# Notebook: a minibinder on a bacterial peptidyl-prolyl cis-trans isomerase

The target is a bacterial peptidyl-prolyl cis-trans isomerase, an enzyme that helps proteins fold by flipping the peptide bond before proline. The binder covers a mixed surface on it: a greasy pocket lined by strands and aromatic side chains, a nearby helix with a lysine and a leucine, and loops that offer backbone groups and scattered charges.

Target sequence: MNYAELNDIVTIHYSISYTNGQPIESSNGKAPVRFKLGSKTTLPYINKLILGMRIGDIKTKTIKGSNAFGKPSKKLIKTIGIETVPKHIKKEVGNKVEIQIENDIPFKAAISAISKTSITLDANPEFIKKDLVIKVELLDIEVEST

The binder is an 84-residue helical minibinder.

Starting design: SLKKKEEIKGKLSPEELLKEINKRFNLSEKQQKIILEVLKFIKKKGIKDAESVEIVVKRKLYDSPSIEFYDILDFLIEIFVEKQ

Backbone model:
């Protein structure tokens, strides 16, 4: 039996979507993804899903996004003065914006709160707060030579 | 062949670091551009603590999630963080 085991090099196609089917990330129509199974440098839940699969197996699982990609971090939430926000930006809770704050890397965030003087930006991706459907197709298993 | 982490740490340009990362991880063209921006920013600001590296990486890579996301984050922490 040729099952995916720890330290095997696996080749997969995968897709990640919201439960309503809206896509988030996929290898469909692209090159498959190749990586070493079970090293601490891979996502734990993806490793668990692939372990014991045979070539040609397809597994689909619904998981909390926070279990796959980590919980939302307060460190990714920032409150700034409302006057520092470019005027073309629609100031509405839930609106997604790209923002350049001086001395910081440009980043995308959702407006999570608005007051008379400030706007709160949440750079946690929406997908980590929701249920995700992860589908994996195991295409190949090979023994690592190095 | 892969360079040892000691050979990489603090010695390579952002472009040279991206080459080493590409040897280790399966990156899309979009992800490569994002990582190069991150590498340039971390070096420019002299960021050397794990928390700051994590914040910068998470802000940029969460736009293009990957099943290798934590692998890449761990690698960048090992390269840039002095407490190791």

Every verdict on binding below comes from a predicted interface score, and the structures are modelled too; nothing here is measured.

In the starting model, the binder's helix 4 faces the pocket. Its Ile67 sits against the target's Tyr14 and Ile46, and its Tyr70 against Leu43 and Phe69. Helix 3 runs past the target's Lys75, Leu76 and Asp104, while helix 2 places Phe41 on Asp104 and Ile105. Between helices 3 and 4, a loop carries Tyr62 and Pro65 to the target's Phe69, Pro125 and Phe127. Each mutant is compared with the incumbent, the best design so far.

## Gln31 to Asn

This change shortens a polar side chain on the binder's helix 2. The mutant is inferior by the score, and the starting design remains the incumbent.

Neither Gln31 nor Asn31 has a steady contact with the target. Elsewhere the model even gains some: binder Lys45 hydrogen-bonds to the backbone of the target's Asn103, Ile55 reaches Leu76, and Asp63 forms a salt bridge with Lys108. The contacts therefore don't explain the result.

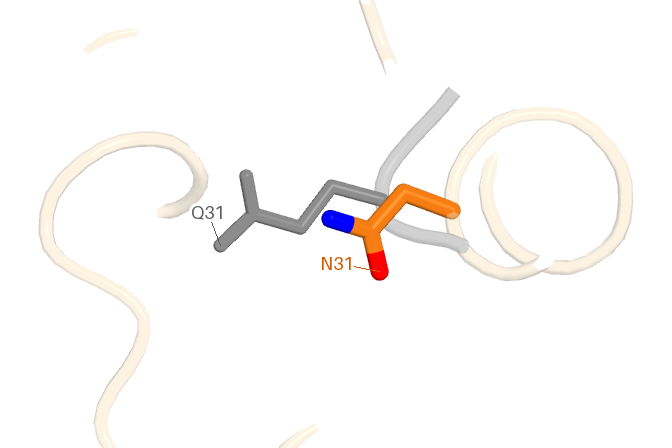
Close-up of Gln31 to Asn, old side chain gray and new one orange; the target's residues, blue in these views, are all too far away to be drawn. Throughout, dashed lines are the polar contacts of just the one model drawn; only those that persist from model to model count as bonds in the text.

## Lys60 to Glu with Glu68 to Tyr

One change reverses a charge on helix 3; the other puts an aromatic ring on helix 4. Together they are predicted to destabilize the complex, so the incumbent stays.

Lys60 lies against the target's Ile105, and its side chain hydrogen-bonds to the backbone of Pro106. Glu60 keeps the first contact and loses the second. Glu68 had no steady partner, whereas Tyr68 rests on the target's Thr41. The missing hydrogen bond may be part of the cost, but the two changes can't be separated here.

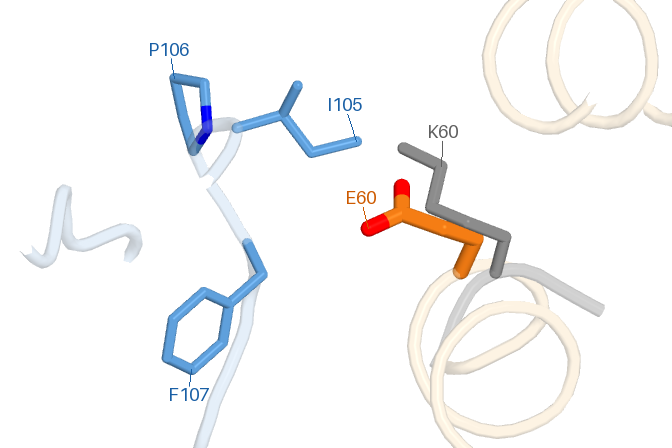
Close-up of Lys60 to Glu, with the target's Ile105, Pro106 and Phe107.

## Arg59 to Gln with Ile67 to Tyr

Here a charged residue on helix 3 becomes neutral, and an aliphatic one on helix 4 becomes aromatic. The modelled interaction gets much weaker, and the incumbent is kept.

Arg59 forms a salt bridge with the target's Asp104 and lies on Phe107, although the target's Lys78, of like charge, is close by. Gln59 instead hydrogen-bonds through its side chain to the backbone of Lys108. In the pocket, Ile67 touches Tyr14 and Ile46; Tyr67 keeps Tyr14, gives up Ile46, and adds Val33 and Leu43. A neutral Gln can't replace the salt bridge, which is one likely reason for the drop, though the share owed to Tyr67 is unknown.

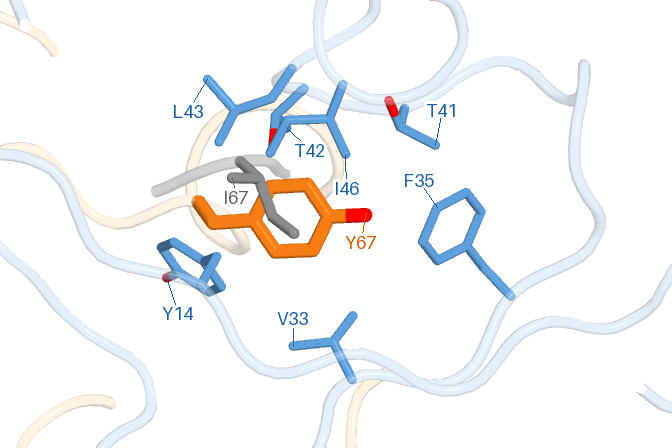
Close-up of Ile67 to Tyr, with the target's Tyr14, Val33, Phe35, Thr41, Thr42, Leu43 and Ile46.

## Glu37 to Phe with Tyr62 to Phe

Two phenylalanines go in, one on helix 2 and one in the loop before helix 4. By the score this mutant is inferior, and it is not carried forward.

Position 37 rests on the target's Ile105 with either side chain. At position 62, Tyr hydrogen-bonds to the backbone of Phe69 and touches Pro125; Phe62 moves over to Lys108, Ala109, Ala123 and Glu126. Phe lacks the hydroxyl group needed for that hydrogen bond, which may contribute to the loss, but the pair was tested only together.

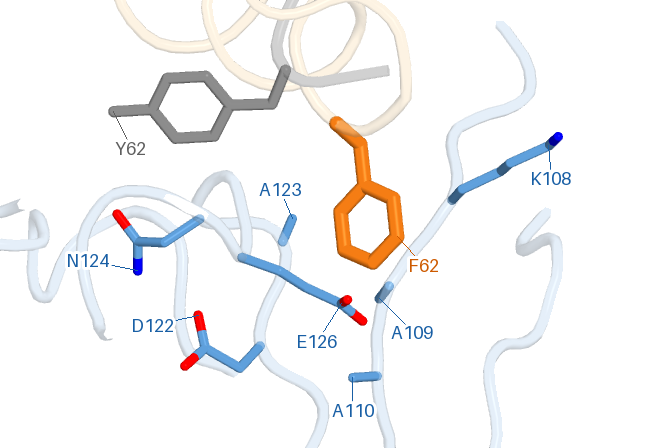
Close-up of Tyr62 to Phe, the old binder laid onto the new pose, with the target's Lys108, Ala109, Ala110, Asp122, Ala123, Asn124 and Glu126.

## Val38 to Trp

This change swaps a small aliphatic side chain on helix 2 for the largest aromatic one. It is predicted to destabilize the complex, and the incumbent holds.

Val38 only grazes the target's Ile105, and so does Trp38. Binder Lys45 gains a hydrogen bond to the backbone of Asn103, and Glu51 gains one to Ser73, but Val56 and Lys60 both lose their packing on Ile105. Perhaps the bulky ring crowds its neighbours while earning no firm contact of its own.

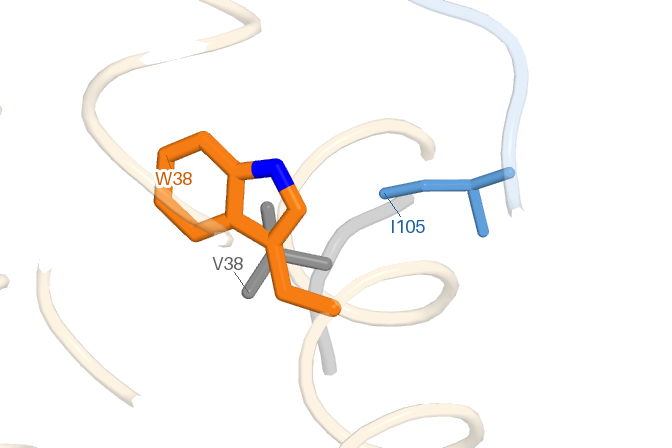
Close-up of Val38 to Trp, with the target's Ile105.

## Phe41 to Trp with Ile55 to Glu

Helix 2 receives a larger aromatic, and helix 3 trades a greasy side chain for an acidic one. The mutant is far inferior by the score; the starting design is still the one to beat.

Trp41 keeps Phe41's contacts with the target's Asp104 and Ile105 and adds Asn103. Ile55 had packed on Lys75, but Glu55 merely skims Lys75 and Leu76. A charged group is less suited than Ile to greasy packing, so position 55 is a reasonable suspect, though not a proven one.

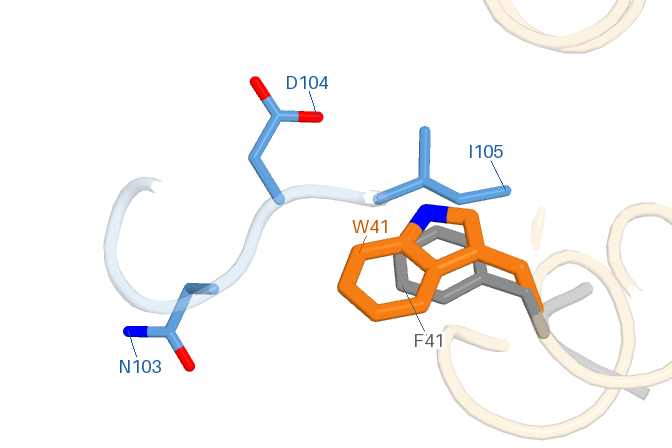
Close-up of Phe41 to Trp, with the target's Asn103, Asp104 and Ile105.

## Lys58 to Asp

On helix 3, a long basic side chain becomes a short acidic one. The modelled interaction gets weaker, and Lys58 is retained.

Both residues lie against the target's Leu76. Around them, however, binder Lys45 loses its packing on Asn103, and Glu51 and Ile55 lose theirs on Lys75. Asp offers less nonpolar length than Lys to set against a leucine, which may matter here.

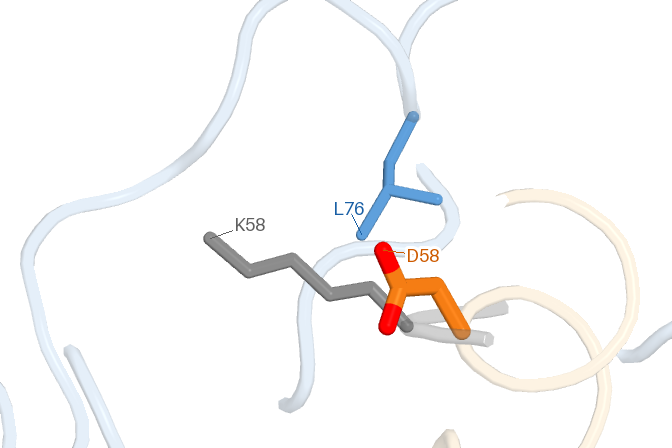
Close-up of Lys58 to Asp, with the target's Leu76.

## Arg59 to Pro with Tyr62 to His

This mutant places a proline within helix 3 and a smaller, polar ring in the following loop. It is predicted to destabilize the complex severely, and the incumbent is unchanged.

The incumbent's Arg59 has its salt bridge to the target's Asp104, and Tyr62 its hydrogen bond to the backbone of Phe69. For the mutant, the model settles on no trustworthy arrangement, so there are no new contacts to compare. Proline generally fits poorly inside a helix, a plausible cause, but His62 changed at the same time.

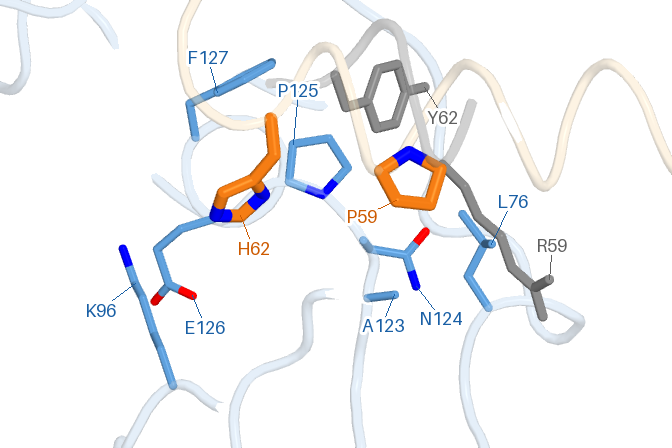
Close-up of Arg59 to Pro and Tyr62 to His, with the target's Leu76, Lys96, Ala123, Asn124, Pro125, Glu126 and Phe127.

## Asn26 to Gly with Tyr62 to Gly

Two loop residues lose their side chains. The mutant proves far inferior by the score, leaving the incumbent in place.

Asn26 had only light contact with the target's Pro32 and Val33, and Gly26 has none that lasts. Gly62 grazes Pro125 where Tyr62 had packed. The whole binder also shifts: Lys60 forms a salt bridge with the target's Glu98 but drops its hydrogen bond to the backbone of Pro106, and Val56 leaves Ile105. Lost side-chain contact may play a part, but neither glycine can be blamed alone.

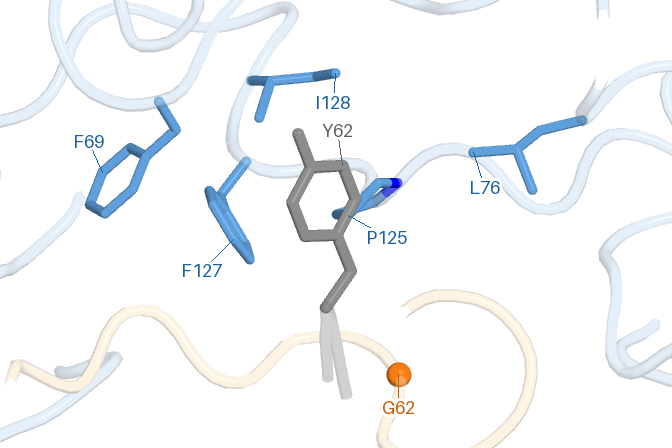
Close-up of Tyr62 to Gly, with the target's Phe69, Leu76, Pro125, Phe127 and Ile128.

## Asp71 to Ala

An acidic side chain on helix 4 is cut back to a methyl group. This mutant is superior by the score and becomes the new incumbent, so Ala71 is carried forward.

Asp71 packs on the target's Thr41, pairs with it backbone to backbone, and hydrogen-bonds through its side chain to the backbone of Thr42. Ala71 gives all this up and settles on Phe35. Elsewhere, Lys45 hydrogen-bonds to the backbone of Asn103, Ile55 reaches Leu76, and Ser64 hydrogen-bonds to Glu25. A small nonpolar group probably suits the aromatic Phe35 better than a charged one, enough to offset the lost polar contacts.

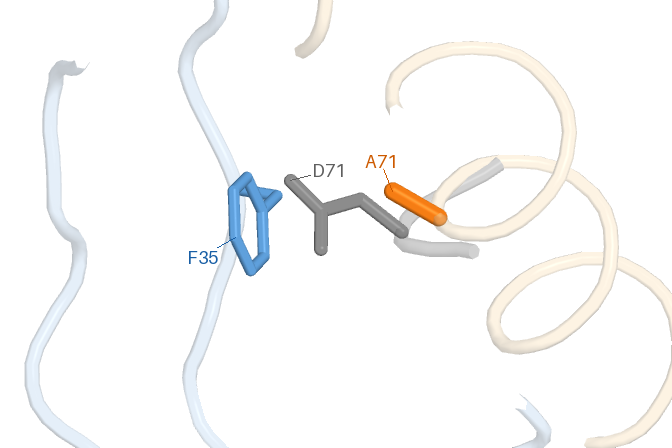
Close-up of Asp71 to Ala, the old binder laid onto the new pose, with the target's Phe35.

## Tyr62 to Gly

The loop glycine returns, this time alone and alongside Ala71. The score barely distinguishes this mutant from the incumbent, which keeps Tyr62.

In the incumbent, Tyr62 now spreads over the target's Lys96, Lys108, Ala109, Ala123, Asn124 and Pro125. Gly62 just grazes Lys108 and Pro125. In return, Glu37 reaches Pro106, Lys60 forms a salt bridge with Glu98, and Asp63 packs on Pro125, while Glu68 loses a hydrogen bond to Tyr14. The new contacts nearby may make up for the missing ring.

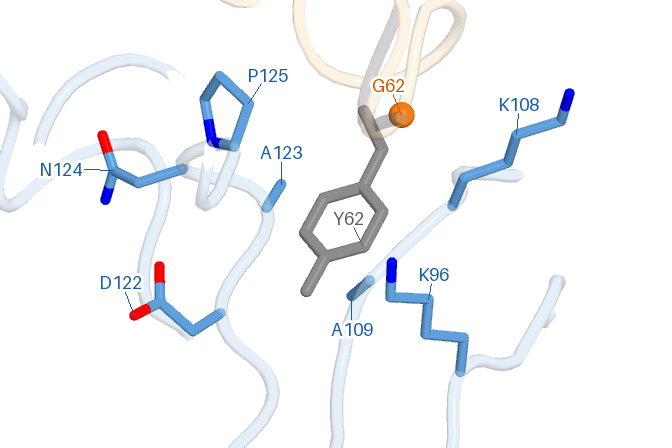
Close-up of Tyr62 to Gly, with the target's Lys96, Lys108, Ala109, Asp122, Ala123, Asn124 and Pro125.

## Ser66 to Val with Asp74 to Asn

One change makes a loop residue greasier; the other removes a charge on helix 4. The modelled interaction gets far weaker, and the Ala71 design remains the incumbent.

Position 66 makes only light contact either way, with the target's Tyr14 and Glu25 as Ser and with Tyr14 and Leu43 as Val. Asp74 is much busier: it packs on Thr41 and Thr42 and hydrogen-bonds to both, including the backbone of Thr42. Asn74 holds none of this steadily. Nearby, Ser64 loses its hydrogen bond to Glu25, and Pro65 leaves Ile16 and Glu25. Losing the acidic group at position 74 may be costly, but Val66 can't be cleared.

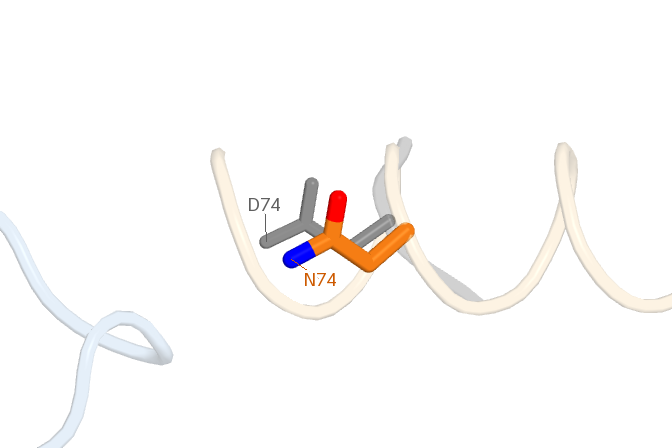
Close-up of Asp74 to Asn, the old binder laid onto the new pose, with no target residue close enough to be drawn.

## Arg59 to Lys with Leu73 to Ser

Helix 3 keeps its positive charge in a different side chain, while helix 4 swaps a greasy residue for a small polar one. Together the changes are predicted to destabilize the complex strongly, and neither is kept.

In the incumbent, Arg59 bridges to the target's Asp104 and lies on Phe107, and Leu73 packs on Thr42. The mutant yields no dependable modelled placement, so its contacts can't be read. Ser is smaller and more polar than Leu and may pack less well, but the effect of Lys59 remains tangled with it.

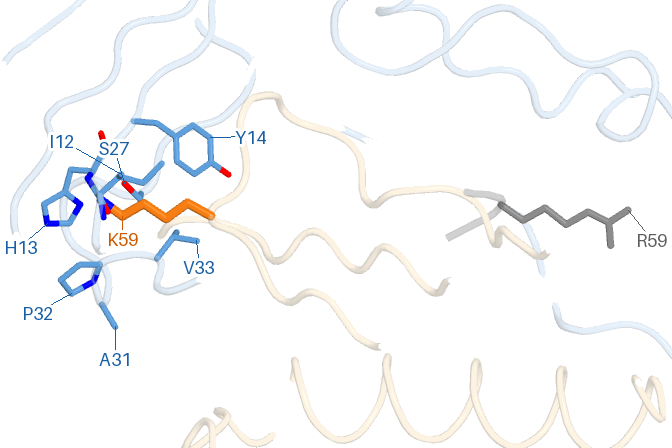
Close-up of Arg59 to Lys, the variant laid onto the earlier design's pose, with the target's Ile12, His13, Tyr14, Ser27, Ala31, Pro32 and Val33.

## Leu2 to Ile with Glu54 to Arg

A near-neutral swap at the start of the chain accompanies a charge reversal on helix 3. The pair is predicted to stabilize the complex, so this mutant becomes the incumbent with Ile2, Arg54 and Ala71.

Position 2 has no steady target contact before or after. Glu54 had none either, and Arg54 only brushes the target's Thr42. The clearer gains are at unchanged residues: Glu37 reaches Pro106, and Arg59 now packs on Leu76 and Ala123. That extra packing may help, but the contacts don't show how either change brings it about.

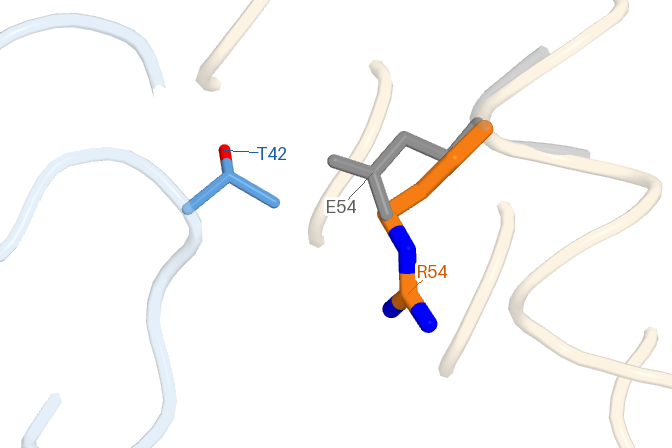
Close-up of Glu54 to Arg, with the target's Thr42.

## Asp63 to Arg

This change reverses the charge in the loop before helix 4. The mutant is inferior by the score, and Asp63 stays.

Asp63 forms a salt bridge with the target's Lys96, packs on Pro125, and hydrogen-bonds to the backbone of Glu126 and Phe127. Arg63 finds a salt bridge with Glu126 but sits beside Lys96, which has the same charge. Arg59 also loses its contacts with Leu76, Ala123 and the backbone of Lys108. Turning attraction to Lys96 into repulsion is the likeliest cost.

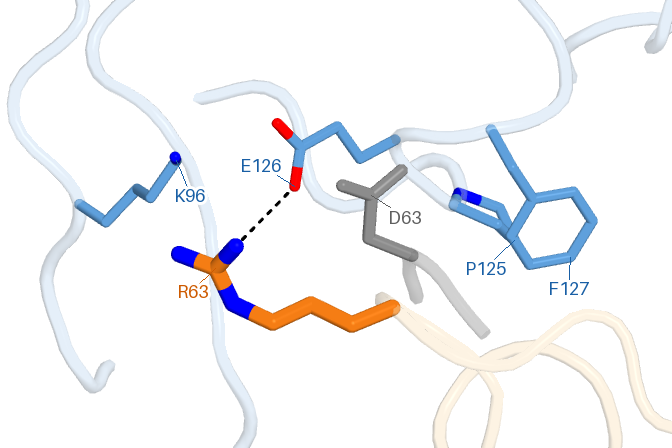
Close-up of Asp63 to Arg, with the target's Lys96, Pro125, Glu126 and Phe127.

## Glu37 to Met

An acidic residue on helix 2 becomes a flexible, nonpolar one. The score is about level, and the incumbent keeps Glu37.

Both Glu37 and Met37 pack on the target's Ile105 and Pro106. With the same contacts available to either, the charge seems to matter little here.

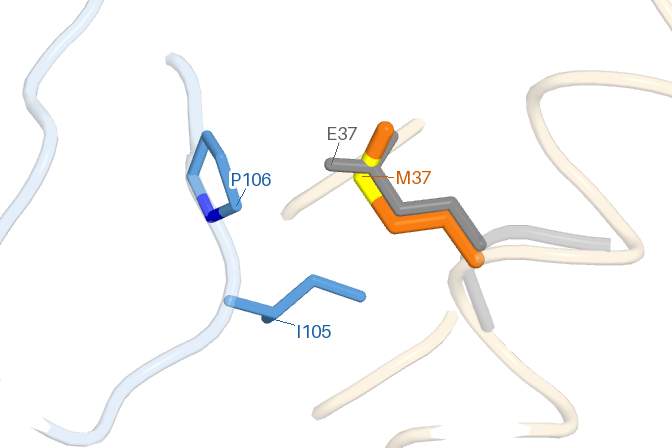
Close-up of Glu37 to Met, with the target's Ile105 and Pro106.

## The overall best design

The best design carries Ile2, Arg54 and Ala71. It is far superior to the starting design by the score, and its interface is modelled with confidence.

Overall best design: SIKKKEEIKGKLSPEELLKEINKRFNLSEKQQKIILEVLKFIKKKGIKDAESVRIVVKRKLYDSPSIEFYAILDFLIEIFVEKQ

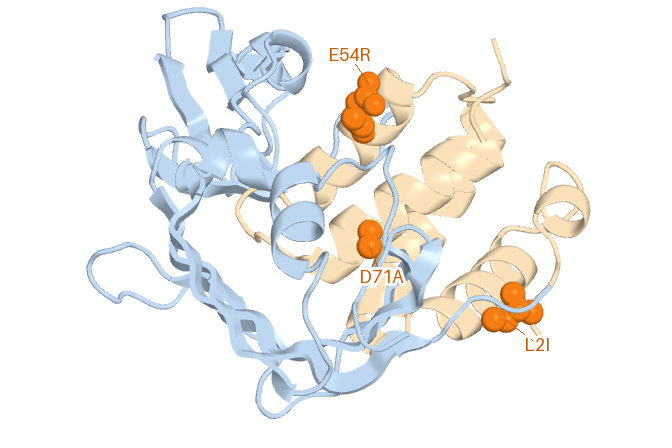
The whole final complex, target pale blue and binder pale orange, with the side chains that differ from the start as orange spheres.

## What this target wants from a binder

The predictions favor a greasy helix 4 in the pocket. Ile67 meets the target's Ile12, Tyr14, Phe35, Ile46 and Phe69, with Tyr70 and the loop's Pro65 alongside. Position 71 favors a small nonpolar side chain against Phe35, the clearest single-change gain. On helix 2, Phe41 covers Asp104 and Ile105.

Charge pays where it meets a partner. An acid at position 63 suits Lys96 and the neighbouring backbone, and reversing it alone is unfavorable. Asp74, beside Thr41 and Thr42, and Lys60, beside Pro106, look worth keeping, though each was changed only in company. Arg59 joins Asp104 to nearby greasy surface; Gln, Pro and Lys all fared far worse there, but always with a second change. Lys58 is favored over Asp against Leu76.

Some positions are forgiving. Glu37 and Met37 score alike, as do Tyr62 and Gly62 in the Ala71 design. The gain from Ile2 and Arg54 belongs to the pair until they are tested apart.

The predictions advise against reversing a charge that already has a partner, adding bulk at position 38, where it gains no firm contact, and, more tentatively, placing an acid at position 55 or a proline within helix 3. The setback at position 31 is a reminder that contacts alone don't explain every score.